# Reading a nanobody interface with a translation elongation factor-like protein

The target, a translation elongation factor-like protein from Anaerolineaceae, or possibly one domain of it: MEGKKVGEVVHYYDRISVAVIDVRGALKIGDTVHFLGHGSDFQQSISSMQIENEPILQANLGDMIALKTIKPVKRGTTLYVITD

The starting binder, a nanobody (VHH) of 126 residues: QVQLQESGGGLVQAGGSLRLSCAASGSIGRLNIMGWYRQAPGKEREFVAGILRNGKTLYADSVKGRFTISRDNAKNTVYLQMNSLKPEDTAVYYCAVHEISFSPGPGGDYYEREYWGQGTQVTVSS

The two are predicted to dock like this:
């Protein structure tokens, strides 16, 4: 599995299944991401993201984004974008 | 309760063009992303193009330069102009709307809602 590190989970809202991500690499709608670490090992597609409650199509180093996850994740979980 | 109605698919020769339309009925919150996805036989559904209300766009690398997404906010309609079509563009194309609802303030909430059309077949012959 090839992947580039693109961020780290810094907070998770359990009730609404939303992770806050500190973005460290390019991430965009349509990417498949791998959540890995702290008990997580799953993939999902990115179909929506937001910064400060506004939808965005792509994120770059330094952005703090929110996105919904298909499974719970813990603070410290790493995100990788999987190239195909 | 948003319903999506796609149109414009069909059979076309390689090098040809098609224009897809997708009209959304019902009420869509201001915070949304409209887009197109496609699924070829035996493959996973993949992102094609997306567009925000302010007109900002994103394209998959495989279609960049050939496809153009646009939207009419007054009609809640999204379009995909597909030029220079190739046999590998053959797929069922799905319109999608990803609505984000946000309720600011104490005890506020955050929702995502996902709406999909039934799909329209695009077939590109060599």
């Amino acid at each position: 599995m090839e992947g580039k590190k693109v961020g780290e989970v810094v907070h998770y809202y359990d009730r609404i299944s939303v992770a806050v991500i500190d973005v460290r690499g390019a991430l965009k709608i349509g990417d498949t991401v791998h959540f890995l670490g702290h008990g997580s090992d799953f993939q999902q597609s990115i179909s929506s993201m937001q910064i400060e409650n506004e939808p965005i199509l792509q994120a770059n180093l330094g952005d703090m984004i929110a996105l919904k996850t298909i499974k719970p994740v813990k603070r410290g979980t790493t995100l990788y974008v999987i190239t195909d | 309760q948003v319903q999506l109605q796609e149109s414009g698919g069909g059979l076309v020769q390689a090098g040809g063009s098609l224009r897809l339309s997708c009209a959304a009925s019902g009420s869509i919150g201001r915070l949304n992303i409209m887009g197109w996805y496609r699924q070829a036989p035996g493959k996973e559904r993949e992102f094609v193009a997306g567009i925000l209300r302010n007109g900002k766009t994103l394209y998959a690398d495989s279609v960049k330069g050939r496809f153009t997404i646009s939207r009419d906010n007054a009609k809640n309609t999204v379009y995909l102009q597909m030029n220079s079509l190739k046999p590998e563009d053959t797929a069922v194309y799905y319109c999608a709307v990803h609505e984000i609802s946000f309720s600011p303030g104490p005890g506020g909430d955050y929702y995502e809602r996902e709406y999909w059309g039934q799909g329209t077949q695009v077939t590109v012959s060599s």

Numbering is sequential along each chain, with no antibody scheme. All structures and outcomes here are computed predictions, not measurements.

The site spans strands and loops. Initially, the binder's CDR1 meets target S48, E54 and P55, while CDR2 and framework residue F47 cover target K28, I29, G30, P55 and L57. CDR3 reaches target I16, V18, S47, S48, Q50 and K68. Each variant is built on the baseline, the best design so far, and compared with it.

## CDR1 and CDR2 along the target's loops

We begin with L58A+E112D. In CDR2, L58 rests against target K28, I29 and L57; in CDR3, E112 hydrogen-bonds to target S48 and touches K68. Once both mutations are made, the predicted interaction is about as strong as before, and the baseline stays. Alanine reaches only target L57, aspartate keeps just the hydrogen bond, and binder R30 loses its salt bridge to target E54. The contacts do not explain why these losses cost so little.

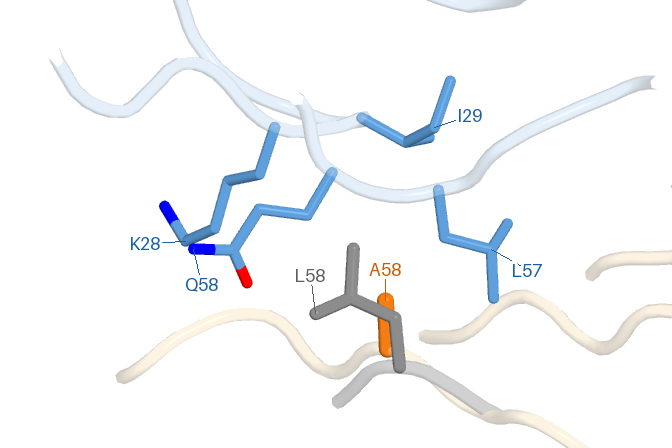
L58A beside target K28, I29, L57 and Q58, with the old side chain gray, the new one orange and target residues blue. Dashes in these pictures mark polar contacts in a single prediction; the text follows the consensus of the predictions, so the two can differ.

Next is L31R, in CDR1, where leucine lies against target P55. When it is modeled, the complex is stabilized, and L31R enters the baseline. Arginine keeps the P55 contact, forms a salt bridge with target E54, and both touches N53 and hydrogen-bonds to its backbone. Its long stem probably substitutes for leucine while its charged tip finds polar partners.

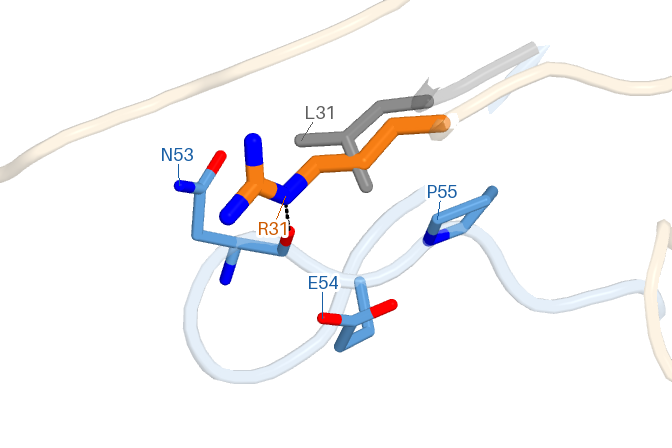
L31R with target N53, E54 and P55.

Now consider L58A alone, again shortening the leucine that spans target K28, I29 and L57. Its predicted affinity trails that of the baseline. Only the L57 contact survives, suggesting that leucine's reach matters. The earlier pairing with E112D, on a different baseline, may have hidden this cost.

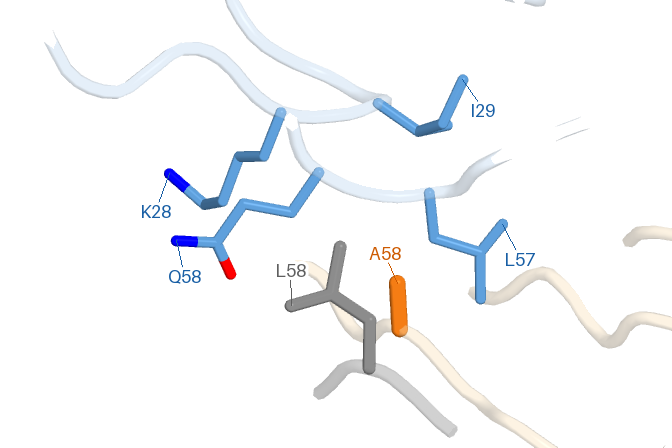
L58A with target K28, I29, L57 and Q58.

I33V+L52F alters a CDR1 and a CDR2 residue that both touch target P55 and L57. The predicted verdict is a greatly impaired binder. It cannot be placed reliably on the target, so there are no new contacts to read. Phenylalanine might crowd the patch or valine underfill it; this pair cannot tell us which.

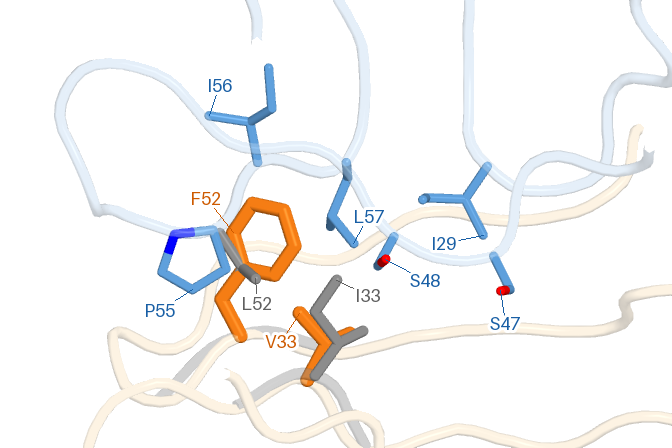
I33V+L52F laid onto the earlier design's pose, with target I29, S47, S48, P55, I56 and L57.

In L52I+F102M, L52 again starts against target P55 and L57. F102, in CDR3, touches target Y13, Q50 and A66, and its backbone hydrogen-bonds to N53. When you put these mutations into the binder, predicted affinity roughly holds, and the baseline is unchanged. Isoleucine retains only L57, and methionine only the backbone bond. The lost contacts apparently contribute little here.

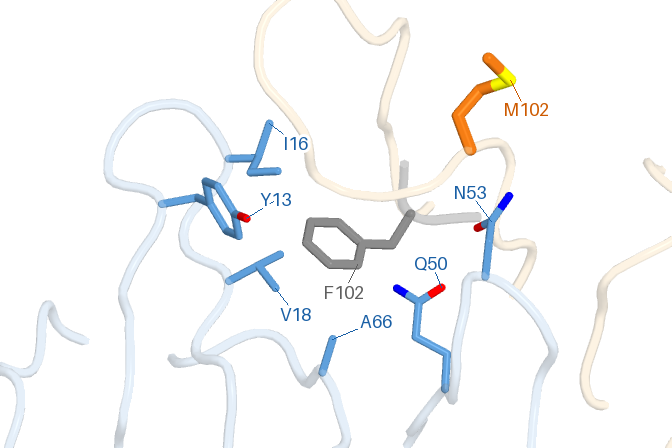
F102M with target Y13, I16, V18, Q50, N53 and A66.

R31F+D109K replaces two salt-bridging residues: R31, which engages target N53, E54 and P55, and CDR3's D109, which pairs with target R15. Once these mutations are made, the predicted interaction is undermined. The variant's position on the target is uncertain. Phenylalanine cannot form a salt bridge and lysine might repel R15, so either could be responsible.

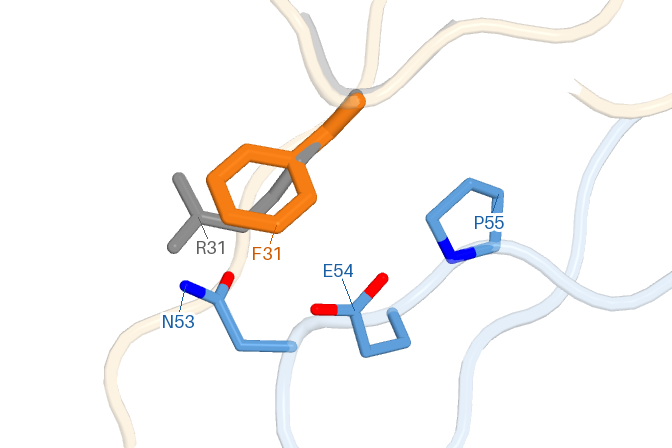
R31F with target N53, E54 and P55.

In G50N+S101F, CDR2's G50 only grazes target L57, while CDR3's S101 hydrogen-bonds to target N53. When the pair is modeled, the complex is destabilized. Asparagine settles against L57, but phenylalanine finds no lasting partner. Binder L58 gains target Q58 and binder Y110 bonds to target S48, yet binder F47 and L58 both leave target I29, and F47 also leaves G30. The interface seems to shift at that edge's expense.

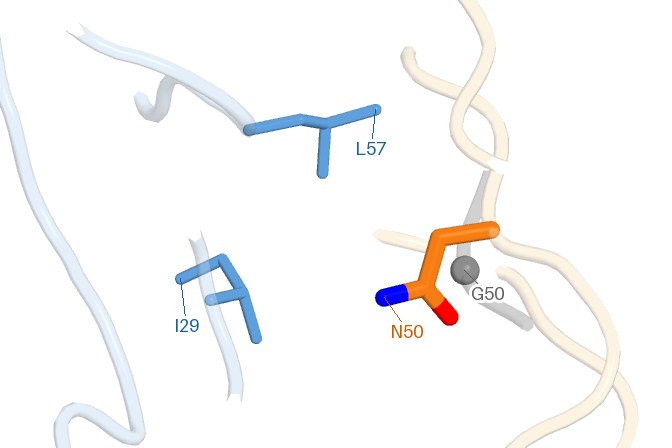
G50N with target I29 and L57.

G50R changes only that glycine at the fringe of target L57. Its predicted affinity falls far short of the baseline's, and no dependable binding arrangement emerges. Together with the asparagine variant, this suggests there is little room for a side chain at binder position 50.

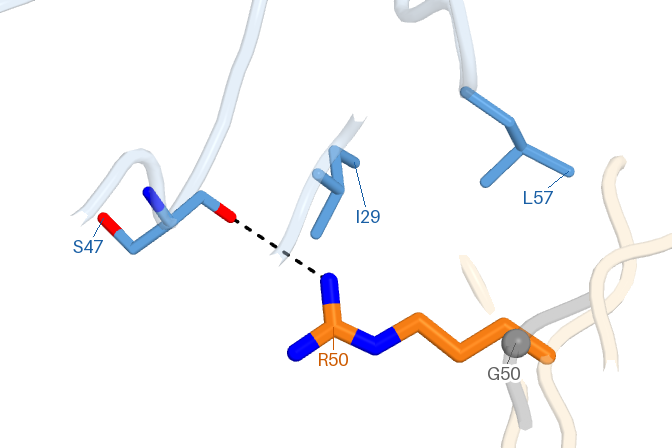
G50R with target I29, S47 and L57.

## CDR3 and the neighboring CDR contacts

G108M+D109P changes adjacent CDR3 residues that both engage target R15, glycine by a backbone hydrogen bond and aspartate by a salt bridge. The predicted verdict is an improved binder, and both mutations join the baseline. Methionine now lies against target Y13, and proline against Y13, V18 and A66. Binder G107 gains a backbone bond to target Y13, binder Y111 takes over target I16 from Y110, and binder R31 loses its packing against target N53. Covering this hydrophobic patch probably outweighs the R15 bonds, though neither mutation is isolated.

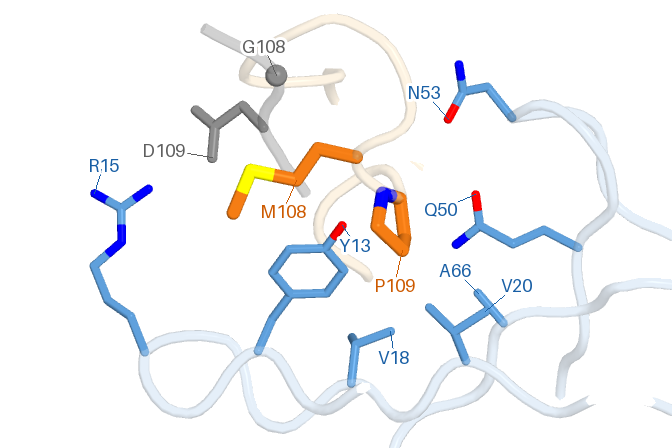
G108M+D109P, with the old binder laid onto the new pose, beside target Y13, R15, V18, V20, Q50, N53 and A66.

L58R returns to the CDR2 leucine over target K28, I29 and L57. When you put it into the binder, predicted affinity falls. Arginine touches target K28, L57 and Q58 and hydrogen-bonds to Q58 and the L57 backbone. However, it misses I29, and binder G107 loses its bond to target Y13. New hydrogen bonds apparently do not repay the lost hydrophobic fit.

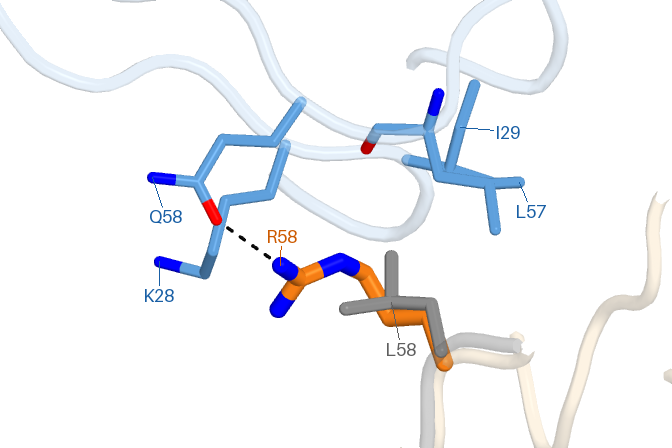
L58R with target K28, I29, L57 and Q58.

L58F+I100M+E112L changes that same leucine, along with I100, which touches target Q50 and P55, and E112, which hydrogen-bonds to target S48. Once all three are made, the predicted interaction is severely weakened. Methionine keeps isoleucine's partners, the new leucine touches target S48 and K68 without a hydrogen bond, and binder H98 leaves S48. Phenylalanine, like arginine, trades target I29 for Q58, making it a plausible but unproven culprit.

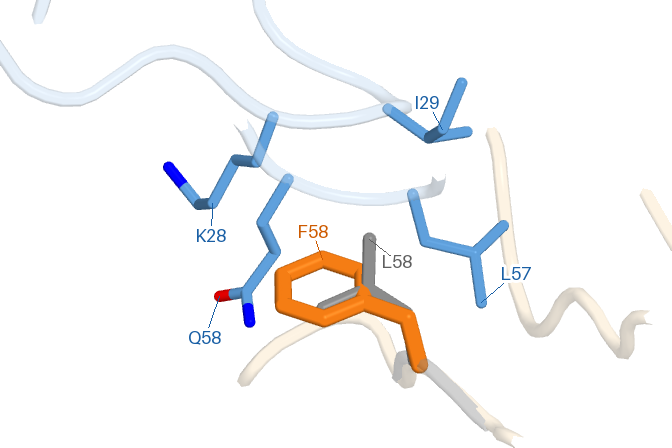
L58F with target K28, I29, L57 and Q58.

I33V+I100L makes two conservative changes, with I33 currently against target S48 and P55, and I100 against Q50 and P55. When they are modeled, the complex becomes more stable, and both are carried forward. Valine touches target P55 and L57, while leucine keeps its predecessor's partners and adds E54. Leucine branches farther from the backbone, which may suit this surface. Since valine is tolerated here, suspicion for the earlier I33V+L52F result shifts toward phenylalanine.

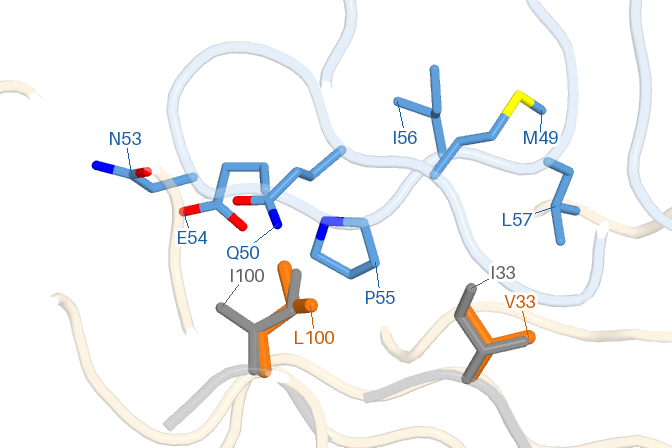
I33V+I100L with target M49, Q50, N53, E54, P55, I56 and L57.

L58A+L100I shortens the leucine on target K28, I29 and L57 and reverts the one on Q50, E54 and P55. The predicted affinity lies far below the baseline's. Alanine keeps only L57, and isoleucine loses E54. Binder Y110 gains target V18 and Q50, but binder P104, M108 and P109 lose target I16, Y13 and V18, respectively. A disturbed CDR3 may compound the cost already seen for L58A.

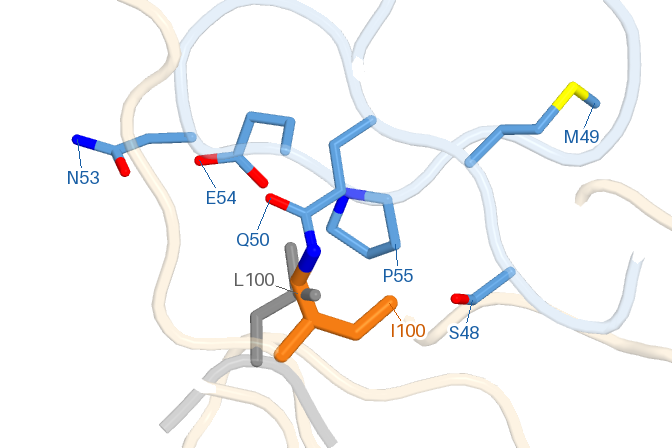
L100I with target S48, M49, Q50, N53, E54 and P55.

L58Q+Y111K puts polar side chains in place of L58, over target K28, I29 and L57, and Y111, against target I16. The prediction is a much poorer binder, with no trustworthy placement on the target. Both mutations plausibly remove cover from hydrophobic surface, but their shares cannot be separated.

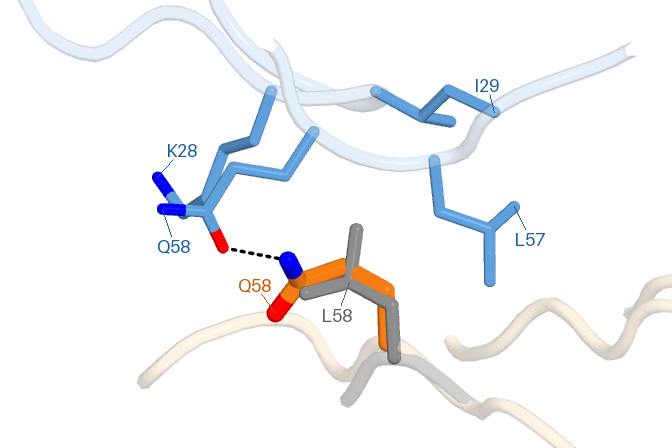
L58Q with target K28, I29, L57 and Q58.

R31E+P109L replaces the arginine engaging target N53, E54 and P55, and the proline against Y13, V18 and A66. When you put these into the binder, predicted affinity drops sharply. Glutamate still touches P55 but brings negative charge close to E54, and leucine merely brushes N53. Binder P104 and Y111 leave target I16, and binder Y110 loses a backbone bond to target Q50. Charge repulsion and a reshaped CDR3 may both contribute.

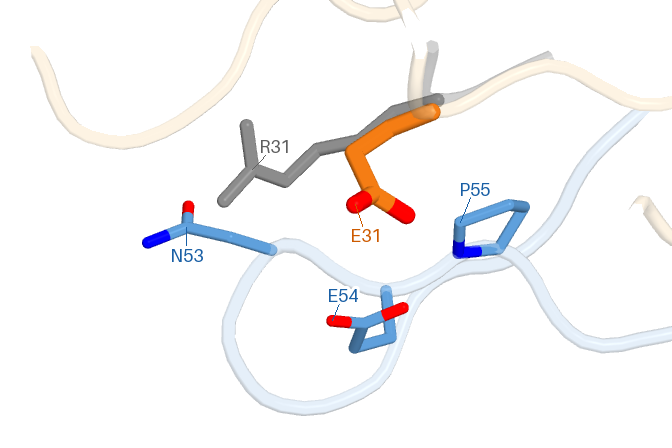
R31E with target N53, E54 and P55.

In V33I+F102Q+E112F, V33 touches target P55 and L57, F102 by now has no consistent partner, and E112 hydrogen-bonds to target S48. Once these mutations are made, the predicted interaction is strengthened, and all three enter the baseline. Isoleucine keeps valine's contacts, and glutamine stays unengaged. The new phenylalanine spreads across target V18, S48, M49, Q50, A66, L67 and K68. Binder K56 also gains target L57, and binder M108 gains target I16. The ring's broad coverage is the likeliest cause, although it is not tested alone.

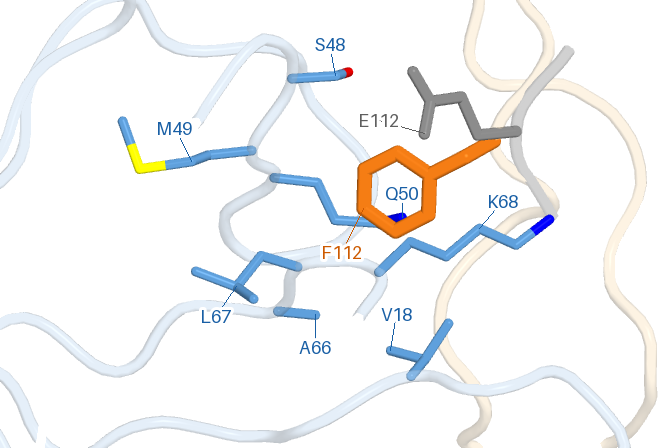
E112F with target V18, S48, M49, Q50, A66, L67 and K68.

L52Y+K56R+F112P replaces that ring, together with L52, on target P55 and L57, and K56, on L57. When the combination is modeled, the complex is strongly destabilized. Proline retains only target V18, S48 and K68, and arginine holds no stable contact. Tyrosine trades target P55 for I56 and hydrogen-bonds to the L57 backbone. Despite some new CDR3 contacts, binder R31, F47 and L58 lose target P55, G30 and I29, respectively. Reduced coverage at position 112 and crowding at 52 are both plausible causes.

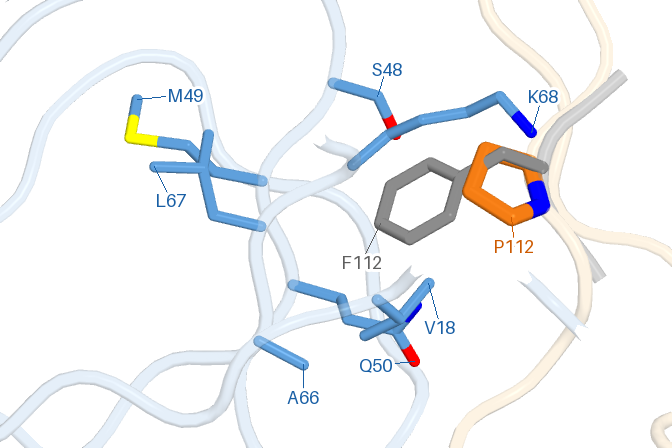
F112P with target V18, S48, M49, Q50, A66, L67 and K68.

## The whole interface

The best design overall is the V33I+F102Q+E112F variant: QVQLQESGGGLVQAGGSLRLSCAASGSIGRRNIMGWYRQAPGKEREFVAGILRNGKTLYADSVKGRFTISRDNAKNTVYLQMNSLKPEDTAVYYCAVHELSQSPGPGMPYYFREYWGQGTQVTVSS

It differs from the start by L31R+I100L+F102Q+G108M+D109P+E112F, with position 33 back to isoleucine. It is predicted to bind far better than the starting nanobody, through a confidently modeled interface.

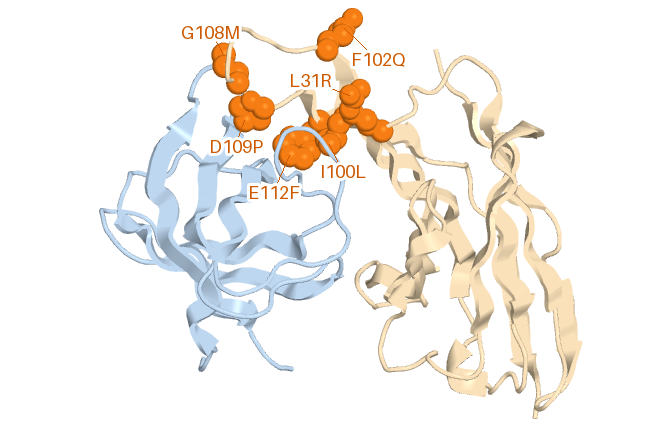
The final complex, with the target pale blue, the binder pale orange and side chains that differ from the start as orange spheres.

The predictions favor arginine at binder position 31, paired with target E54, and medium aliphatic side chains at 33, 52 and 100 around target P55 and L57. They favor leucine at 58, the only residue tried there that is seen to reach target I29, and glycine at 50. In CDR3, they favor hydrophobic cover: M108, P109 and Y111 over target Y13, I16, V18 and A66, and aromatic F112 across the neighboring strand surface. Position 102 appears permissive.

The predictions argue against replacing binder L58 or enlarging G50. With less certainty, because these changes came in combinations, they also disfavor negative charge at 31, aromatic rings at 52, and giving up P109, Y111 or F112.